# Nanobody substitutions against an oyster lithostathine-like protein

The target was lithostathine-1-beta-like from Saccostrea cucullata, possibly a single domain of it: MQTKLLFSIGIVFGLSTLTNSKKVCEAGWVPYGDYCYYFSKAIRTFNDAVPSCYGVSAVLVEPNTIAEERWMLLQSVVRGIKNIWIGVTDLLENHTFVYISNGNNVQEAYNNWDKGQPDPGNTEHCVALADEYKGWHDYSCGQKFHFVCKKPKN

The starting nanobody, numbered sequentially rather than by an antibody scheme: QVQLQESGGGLVQAGGSLRLSCAASGSISGIVKFDWDRQAPGKQRELVATIWPNGRTIYADSVKGRFTISRDNAKNTVYLQMNSLKPEDTAVYYCNAFQFKPGLGLVRYWGQGTQVTVSS

Structure prediction before any mutation:
């Protein structure tokens, strides 16, 4: 029986733990790295998407790397999804786009703004990952898009 | 509807310490972050400290190194530990929280405030 690297610490922990404990995602969630992702079937406004993820013990996704973002785009395309809300907004700090989970200014962290984004106007406060542009665009928070929830594997 | 209730204020001598508490109740799901603000007599309200959902904290320069914000998720309570207090820390301290509400967007809730008085 082959044991993956993720269980090496458990092997050192003790001989009495002979059961092979596997971190998996629940039905309907897709694994990537150490996390589980839910690609919504419904479209919602940004303000509805955020609490929807909280309601399933997850957060609205905040892409941390280009690799994660490209994987999310591929998963979205195969599901027919063109735009997904991500956890980025300037509603919490006016005119400053931040990640909801930590308040970090996205200009000083990972971001993938499409050319000319965010729009300099004052009506688009929420951010979606758009397949057409392979990157981030700001939109009116009242637009309805699919969204992705992210939580750690159990 | 979220309700916030502060406690722990009072009179303290300069150099002393106080710990403020903010108990959150009601429909608290979806709260994004908590802030402590303060307002001294005749002055505008100012941000003192912030705690984000991932535990990251931000402090005003005037309190950095002296104040610590923390959160006990089991009790739905946010704390402000205030050390090395100075007379200029005298103010009413307000807990406030931000929540994304379906249909309404981002909503901010305020507590009623607790008085902190630092005597010289």
């Amino acid at each position: 029986m082959q044991t993956k690297l993720l269980f090496s610490i458990g092997i050192v922990f003790g001989l009495s733990t002979l059961t092979n404990s596997k971190k998996v995602c629940e039905a309907g969630w897709v694994p990537y790295g150490d996390y589980c992702y839910y690609f919504s079937k419904a479209i919602r406004t940004f303000n509805d998407a955020v609490p929807s993820c909280y309601g399933v013990s997850a957060v609205l996704v905040e892409p941390n790397t280009i690799a994660e973002e490209r994987w999310m785009l591929l998963q979205s395309v195969v599901r027919g999804i063109k735009n997904i809300w991500i956890g980025v907004t300037d509603l919490l700090e006016n005119h400053t786009f931040v990640y909801i989970s930590n308040g970090n200014n996205v200009q000083e962290a990972y971001n993938n703004w499409d050319k000319g984004q965010p729009d300099p106007g004052n009506t688009e406060h929420c951010v979606a990952l758009a397949d057409e542009y392979k990157g981030w665009h700001d939109y009116s928070c009242g637009q309805k898009f699919h969204f992705v929830c992210k939580k750690p594997k159990n | 509807q979220v309700q916030l209730q502060e406690s722990g204020g009072g009179l303290v001598q300069a150099g002393g310490s106080l710990r403020l508490s903010c108990a959150a109740s009601g429909s608290i799901s979806g709260i994004v972050k908590f802030d402590w603000d303060r307002q001294a007599p005749g002055k505008q309200r100012e941000l003192v400290a912030t705690i984000w959902p991932n535990g990251r904290t931000i402090y005003a320069d005037s309190v950095k190194g002296r104040f610590t914000i923390s959160r006990d998720n089991a009790k739905n309570t946010v704390y402000l530990q205030m050390n090395s207090l100075k007379p200029e820390d005298t103010a009413v301290y307000y807990c406030n929280a931000f929540q994304f509400k379906p249909g309404l967007g981002l909503v901010r809730y305020w507590g009623q405030g607790t008085q902190v008085t630092v005597s010289s």

Nothing was measured in a lab, so every structure and outcome here is a computed prediction.

## Mutant 1

With serine in place of Asn54 in CDR2 and arginine in place of Pro102 in CDR3, the nanobody was more likely to bind, by the model. Ser54 kept the backbone hydrogen bond to target Ser101. Proline had rested on target Pro51, whereas arginine hydrogen-bonded to target Ser52, despite the like charge of target Arg44 nearby. Binder Lys33 also gained a salt bridge to target Glu93. The new polar contacts may have helped, though neither substitution was tested alone. This mutant became the parent.

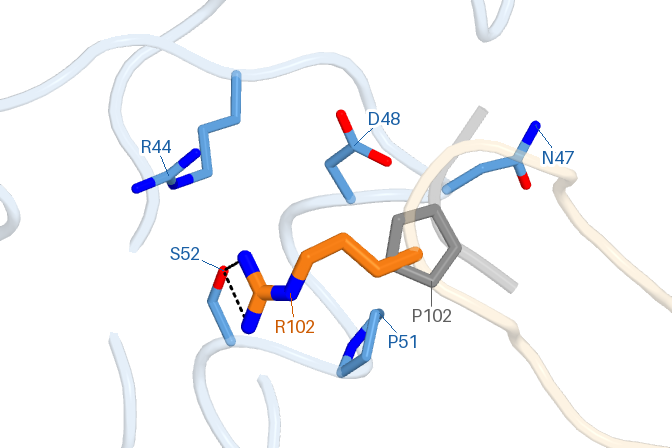
Arginine in place of Pro102 near target Arg44, Pro51 and Ser52, with the old side chain gray, the new one orange and target residues blue. The close-ups each come from a single predicted structure, whose polar contacts are dashed; the description keeps to bonds found in a majority of the models.

## Mutant 2

Alanine in place of Ser29 (CDR1), tyrosine in place of Pro53 and histidine in place of Arg56 (both CDR2) made binding less likely in the model. Position 29 only grazed the target, and Tyr53 exchanged proline's contact with target Ser101 for target Tyr54 and Val59. Arg56 had hydrogen-bonded to target Asn104 and the backbone of Asn102 and Gly103. The shorter histidine merely leaned on Asn102, a plausible source of the loss. The parent was kept.

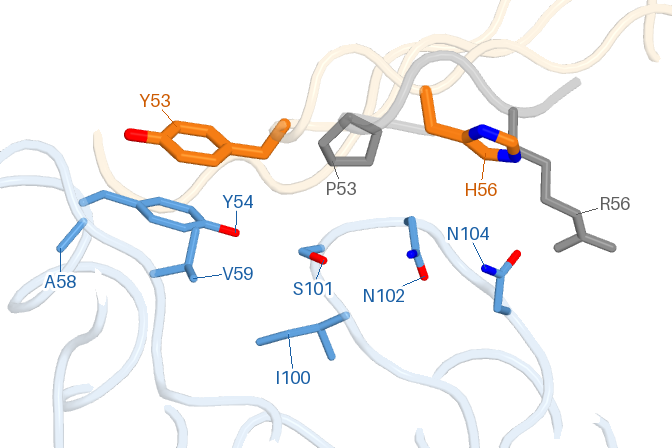
Tyrosine in place of Pro53 and histidine in place of Arg56, with target Tyr54, Val59, Asn102 and Asn104.

## Mutant 3

Aspartate in place of Gly30 (CDR1), tyrosine in place of Phe100 (CDR3) and leucine in place of Arg102 left the mutant far less likely to bind, by the model. Phe100 had bridged the target's helical Phe46, Asn47 and Val50 and its loop residues Leu92 and Ile100. Tyrosine lost the loop contacts, perhaps because its hydroxyl suited that greasy patch poorly. Leu102 could not hydrogen-bond to target Ser52, and Asp30 brought a charge against target Tyr54. All three were discarded.

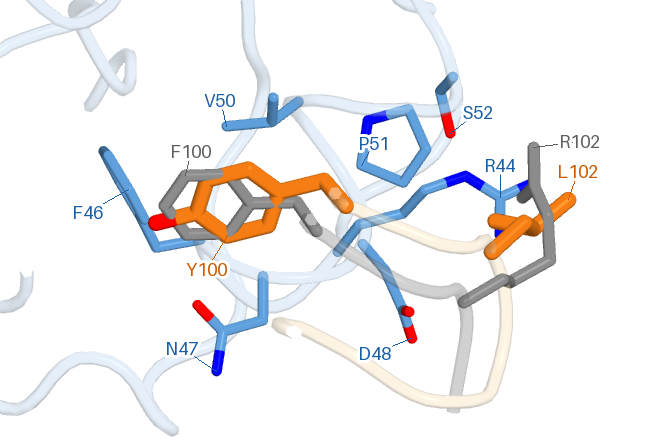
Tyrosine in place of Phe100 and leucine in place of Arg102, with target Phe46, Val50, Pro51 and Ser52.

## Mutant 4

This mutant had tyrosine in place of Ser54, tyrosine in place of Phe98 (CDR3) and isoleucine in place of Phe100, and was predicted to be much less likely to bind. The new tyrosines preserved the backbone bond to target Ser101 and the packing on target Leu92, respectively. The isoleucine reached only target Asn47 and Val50, suggesting that a short, branched side chain could not span the patch as the ring had. The parent stayed.

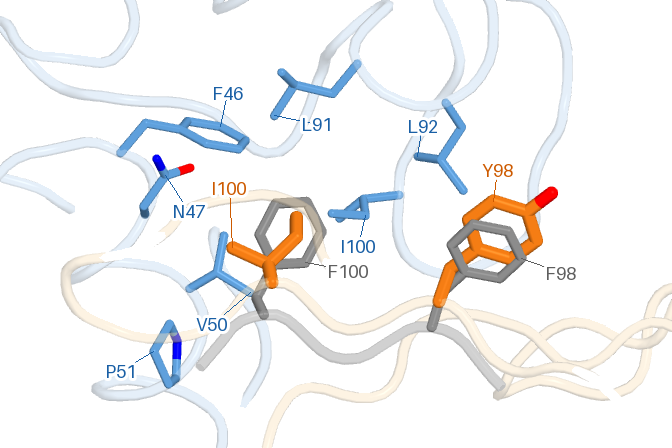
Isoleucine in place of Phe100 and tyrosine in place of Phe98, with target Phe46, Asn47, Val50 and Leu92.

## Mutant 5

With tyrosine in place of Pro53 and histidine in place of Arg56, the model found binding less likely. As in mutant 2, the tyrosine lay against target Tyr54 and Val59, while histidine lost arginine's hydrogen bonds to the target loop. The alanine at binder position 29 was therefore not needed for that earlier decline. The pair was dropped.

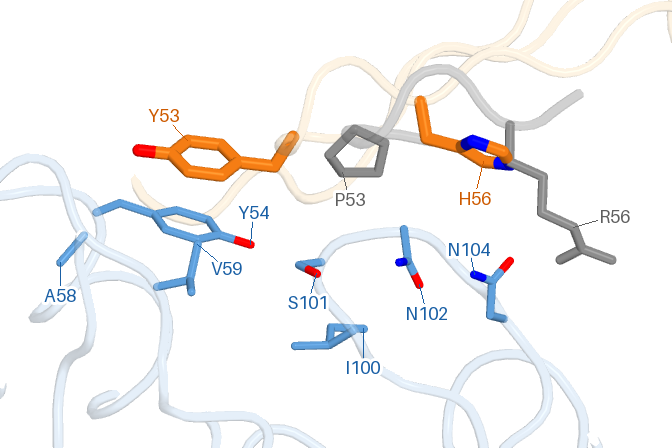
Tyrosine in place of Pro53 and histidine in place of Arg56, beside target Tyr54, Val59, Ser101 and Asn102.

## Mutant 6

Valine in place of Gly30, leucine in place of Phe98 and histidine in place of Phe100 gave a mutant the model judged far less likely to bind. Val30 added packing on target Pro51 and Tyr54, and Leu98 still met target Leu92. His100 hydrogen-bonded to target Asn47 but lost target Leu92 and Ile100. A polar ring may have been a poor trade here, although losing the flexible glycine could also have mattered. None was retained.

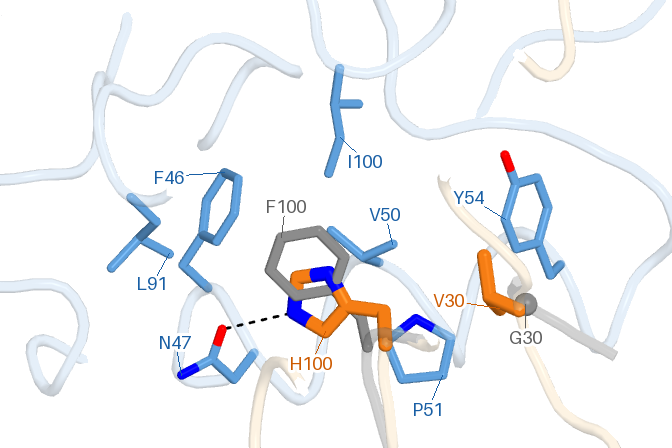
Histidine in place of Phe100 and valine in place of Gly30, with target Asn47, Val50, Pro51 and Tyr54.

## Mutant 7

Given threonine in place of Ser54 and methionine in place of Phe100, the nanobody was less likely to bind, by the model. Thr54 touched target Ser101 and Asn102 but lacked the backbone hydrogen bond. Methionine covered the target helix, including Pro51, yet missed Leu92 and Ile100 in the loops, so being hydrophobic was apparently not enough to copy phenylalanine's fit. The parent stood.

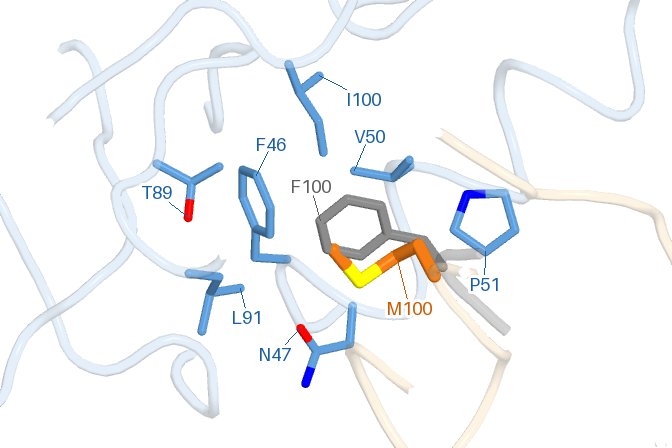
Methionine in place of Phe100, with target Phe46, Val50, Pro51 and Ile100.

## Mutant 8

Valine in place of Trp52, in CDR2, made the nanobody far less likely to bind in the model. Tryptophan had spread across target Leu92, Glu93, Ile100, Asn102 and Gly103, and without it no reliable bound arrangement emerged. This lone substitution suggested that the broad indole ring was an anchor that small valine could not replace. Trp52 was kept.

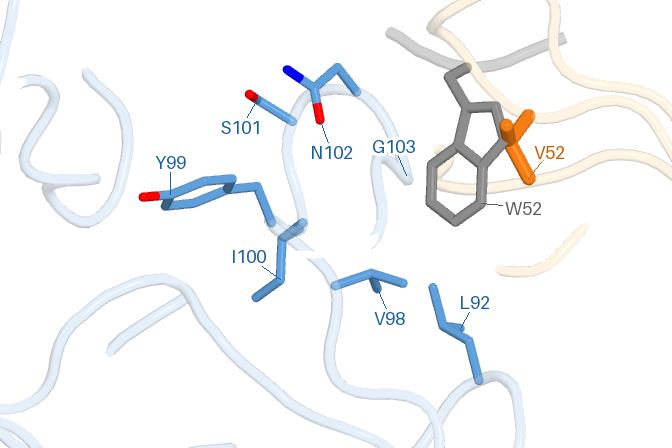
Valine in place of Trp52, with target Leu92, Ile100, Asn102 and Gly103.

## Mutant 9

Asparagine in place of Gly30 and glutamine in place of Gly105 (CDR3) produced a mutant predicted to be much less likely to bind. Both glycines had only brushed the target. Asn30 now touched target Pro51 and Gln105 made a backbone hydrogen bond to target Asn47, while binder Phe100 slipped off target Leu92. The contacts hardly explained so large a drop; the binder's loops may have needed glycine's backbone freedom. The parent was unchanged.

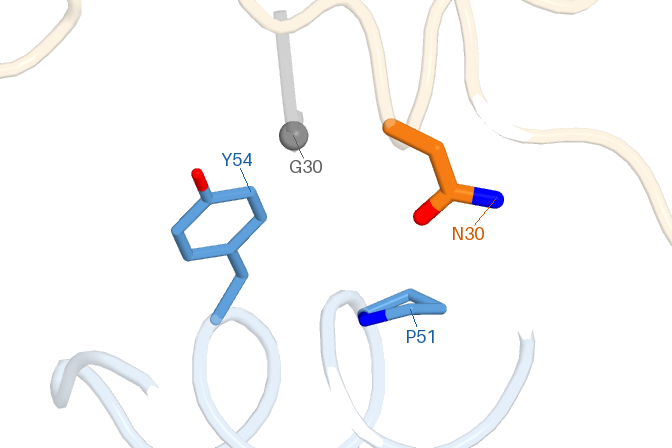
Asparagine in place of Gly30, near target Pro51 and Tyr54.

## Mutant 10

With alanine in place of Ser29, tyrosine in place of Pro53 and arginine in place of Phe98, binding was more likely, by the model. Tyr53 packed on target Tyr54 and Val59 and added a backbone hydrogen bond to target Ser101. Arg98 still met target Leu92, and Ala29 made only glancing contacts. The Lys33 salt bridge to target Glu93 disappeared, so it was evidently dispensable.

The contrast with mutant 2 pointed to His56 as the earlier liability, though Arg98 also differed. This mutant became the parent.

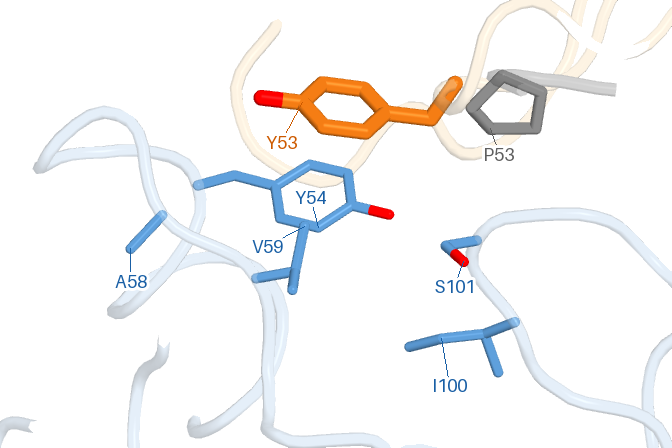
Tyrosine in place of Pro53, with target Tyr54, Val59 and Ser101.

## Mutant 11

Histidine in place of Trp52, tryptophan in place of Arg98 and glycine in place of Phe100 left the nanobody far less likely to bind, by the model. No dependable complex was predicted, so the new residues' contacts could not be read. Removing both large rings that had rested on target Leu92 and Ile100 probably stripped out the interface's hydrophobic core. The mutant was set aside.

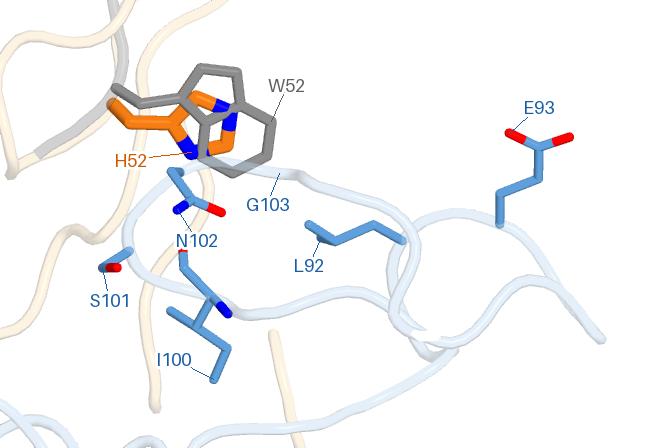
Histidine in place of Trp52, with target Leu92, Ile100 and Asn102.

## Mutant 12

With tryptophan in place of Tyr53 and alanine in place of Phe100, the model rated binding less likely. Trp53 kept target Tyr54 but lost Val59 and the bond to Ser101, and Ala100 reached only target Val50. Binder Arg102 traded its bond to target Ser52 for a salt bridge with target Asp48, and binder Lys101 gained a backbone bond to target Asn47, which may have cushioned the lost packing. Neither substitution was kept.

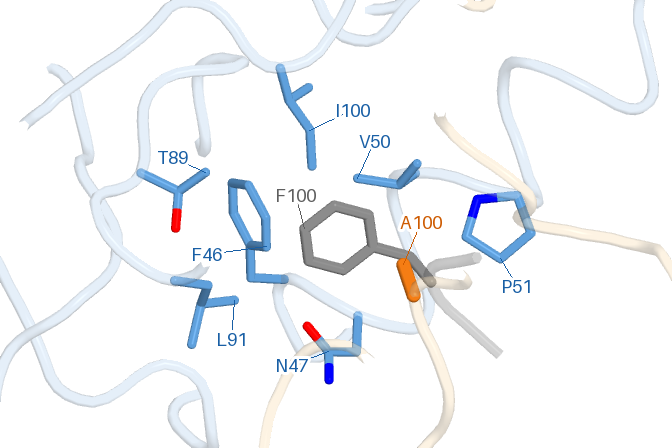
Alanine in place of Phe100, with target Phe46, Val50 and Ile100.

## Mutant 13

Glycine in place of Leu104, in CDR3, made the nanobody more likely to bind, by the model. Leucine had held no lasting contact with the target, whereas glycine formed a backbone hydrogen bond to target Asn47. Binder Ala29 also settled against target Pro51. Shedding the side chain probably let CDR3 bend toward the target helix. This mutant became the parent.

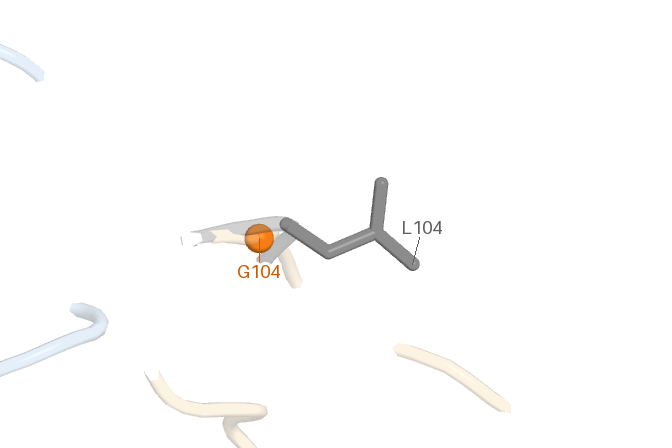
Glycine in place of Leu104, with no target residue near enough to be drawn.

## Mutant 14

Aspartate in place of Tyr53 left the mutant less likely to bind, according to the model. Aspartate touched and hydrogen-bonded to target Tyr54, but lost target Val59 and the backbone bond to Ser101. Binder Val32 also came away from target Tyr54. A small, charged group seemed a poor substitute for a ring on this largely nonpolar surface. The tyrosine stayed.

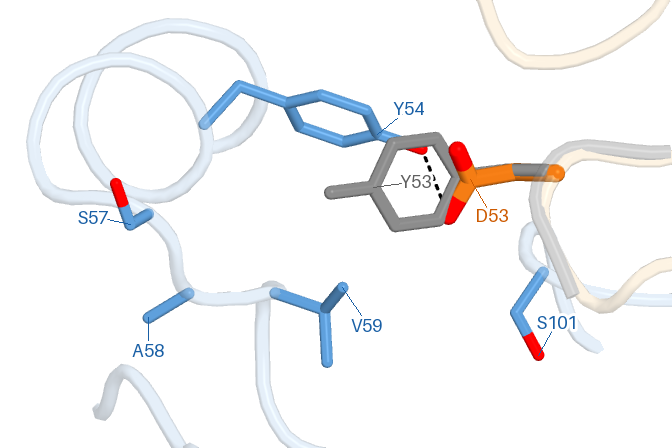
Aspartate in place of Tyr53, with target Tyr54, Val59 and Ser101.

## Mutant 15

With leucine in place of Arg98 and valine in place of Leu106 (CDR3), the mutant was about as likely to bind as its parent, by the model. Leu98 packed on target Leu92, which arginine had by then only skimmed, while the shorter Val106 lost Leu92 and kept target Leu91. The two shifts may have cancelled, or both may have been minor. The parent was retained.

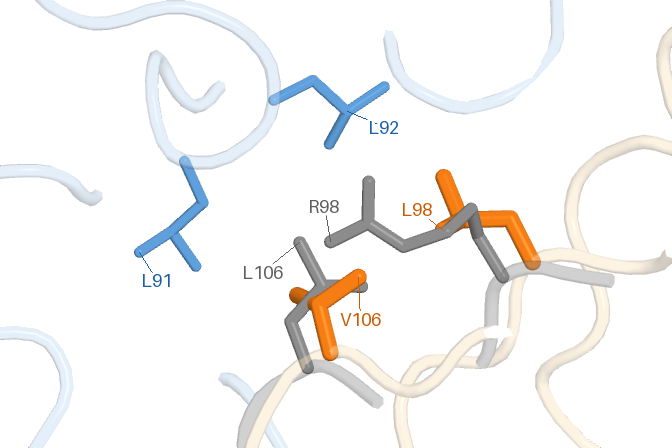
Valine in place of Leu106 and leucine in place of Arg98, with target Leu91 and Leu92.

## The resulting design

Mutant 13 was the best overall, with a confidently modelled interface, and was predicted to be far more likely to bind than the starting nanobody. It carried Ala29, Tyr53, Ser54, Arg98, Arg102 and Gly104.

Its sequence: QVQLQESGGGLVQAGGSLRLSCAASGSIAGIVKFDWDRQAPGKQRELVATIWYSGRTIYADSVKGRFTISRDNAKNTVYLQMNSLKPEDTAVYYCNARQFKRGGGLVRYWGQGTQVTVSS

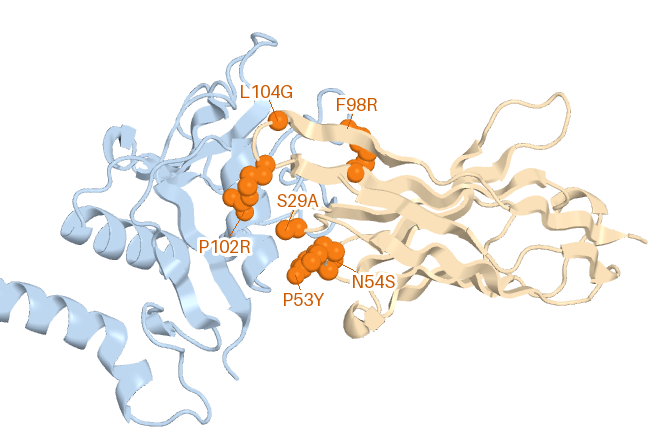
The final complex, with the target pale blue, the binder pale orange and side chains that differ from the start as orange spheres.

## What the target wanted from a binder

The predictions favored two large hydrophobic rings meeting over target Leu92 and Ile100: binder Trp52, extending along the Ser101–Gly103 loop, and binder Phe100, reaching the helix at Phe46, Asn47 and Val50. Binder Val32 and Leu106 added nonpolar packing, and tyrosine at binder position 53 suited target Tyr54 and Val59.

Around this core, they favored hydrogen bonds: binder Tyr53 and Ser54 to the backbone of target Ser101, the long Arg56 to target Asn102 and Asn104, and Arg102 to target Ser52. Binder Gly103 and Gly104 offered backbone bonds to target Asp48 and Asn47.

The clearest things to avoid were shrinking binder Trp52 and putting aspartate at position 53. Every mutant that replaced binder Phe100, Arg56, Gly30 or Gly105 was also predicted to be less likely to bind, though each carried other substitutions, so those warnings were less certain.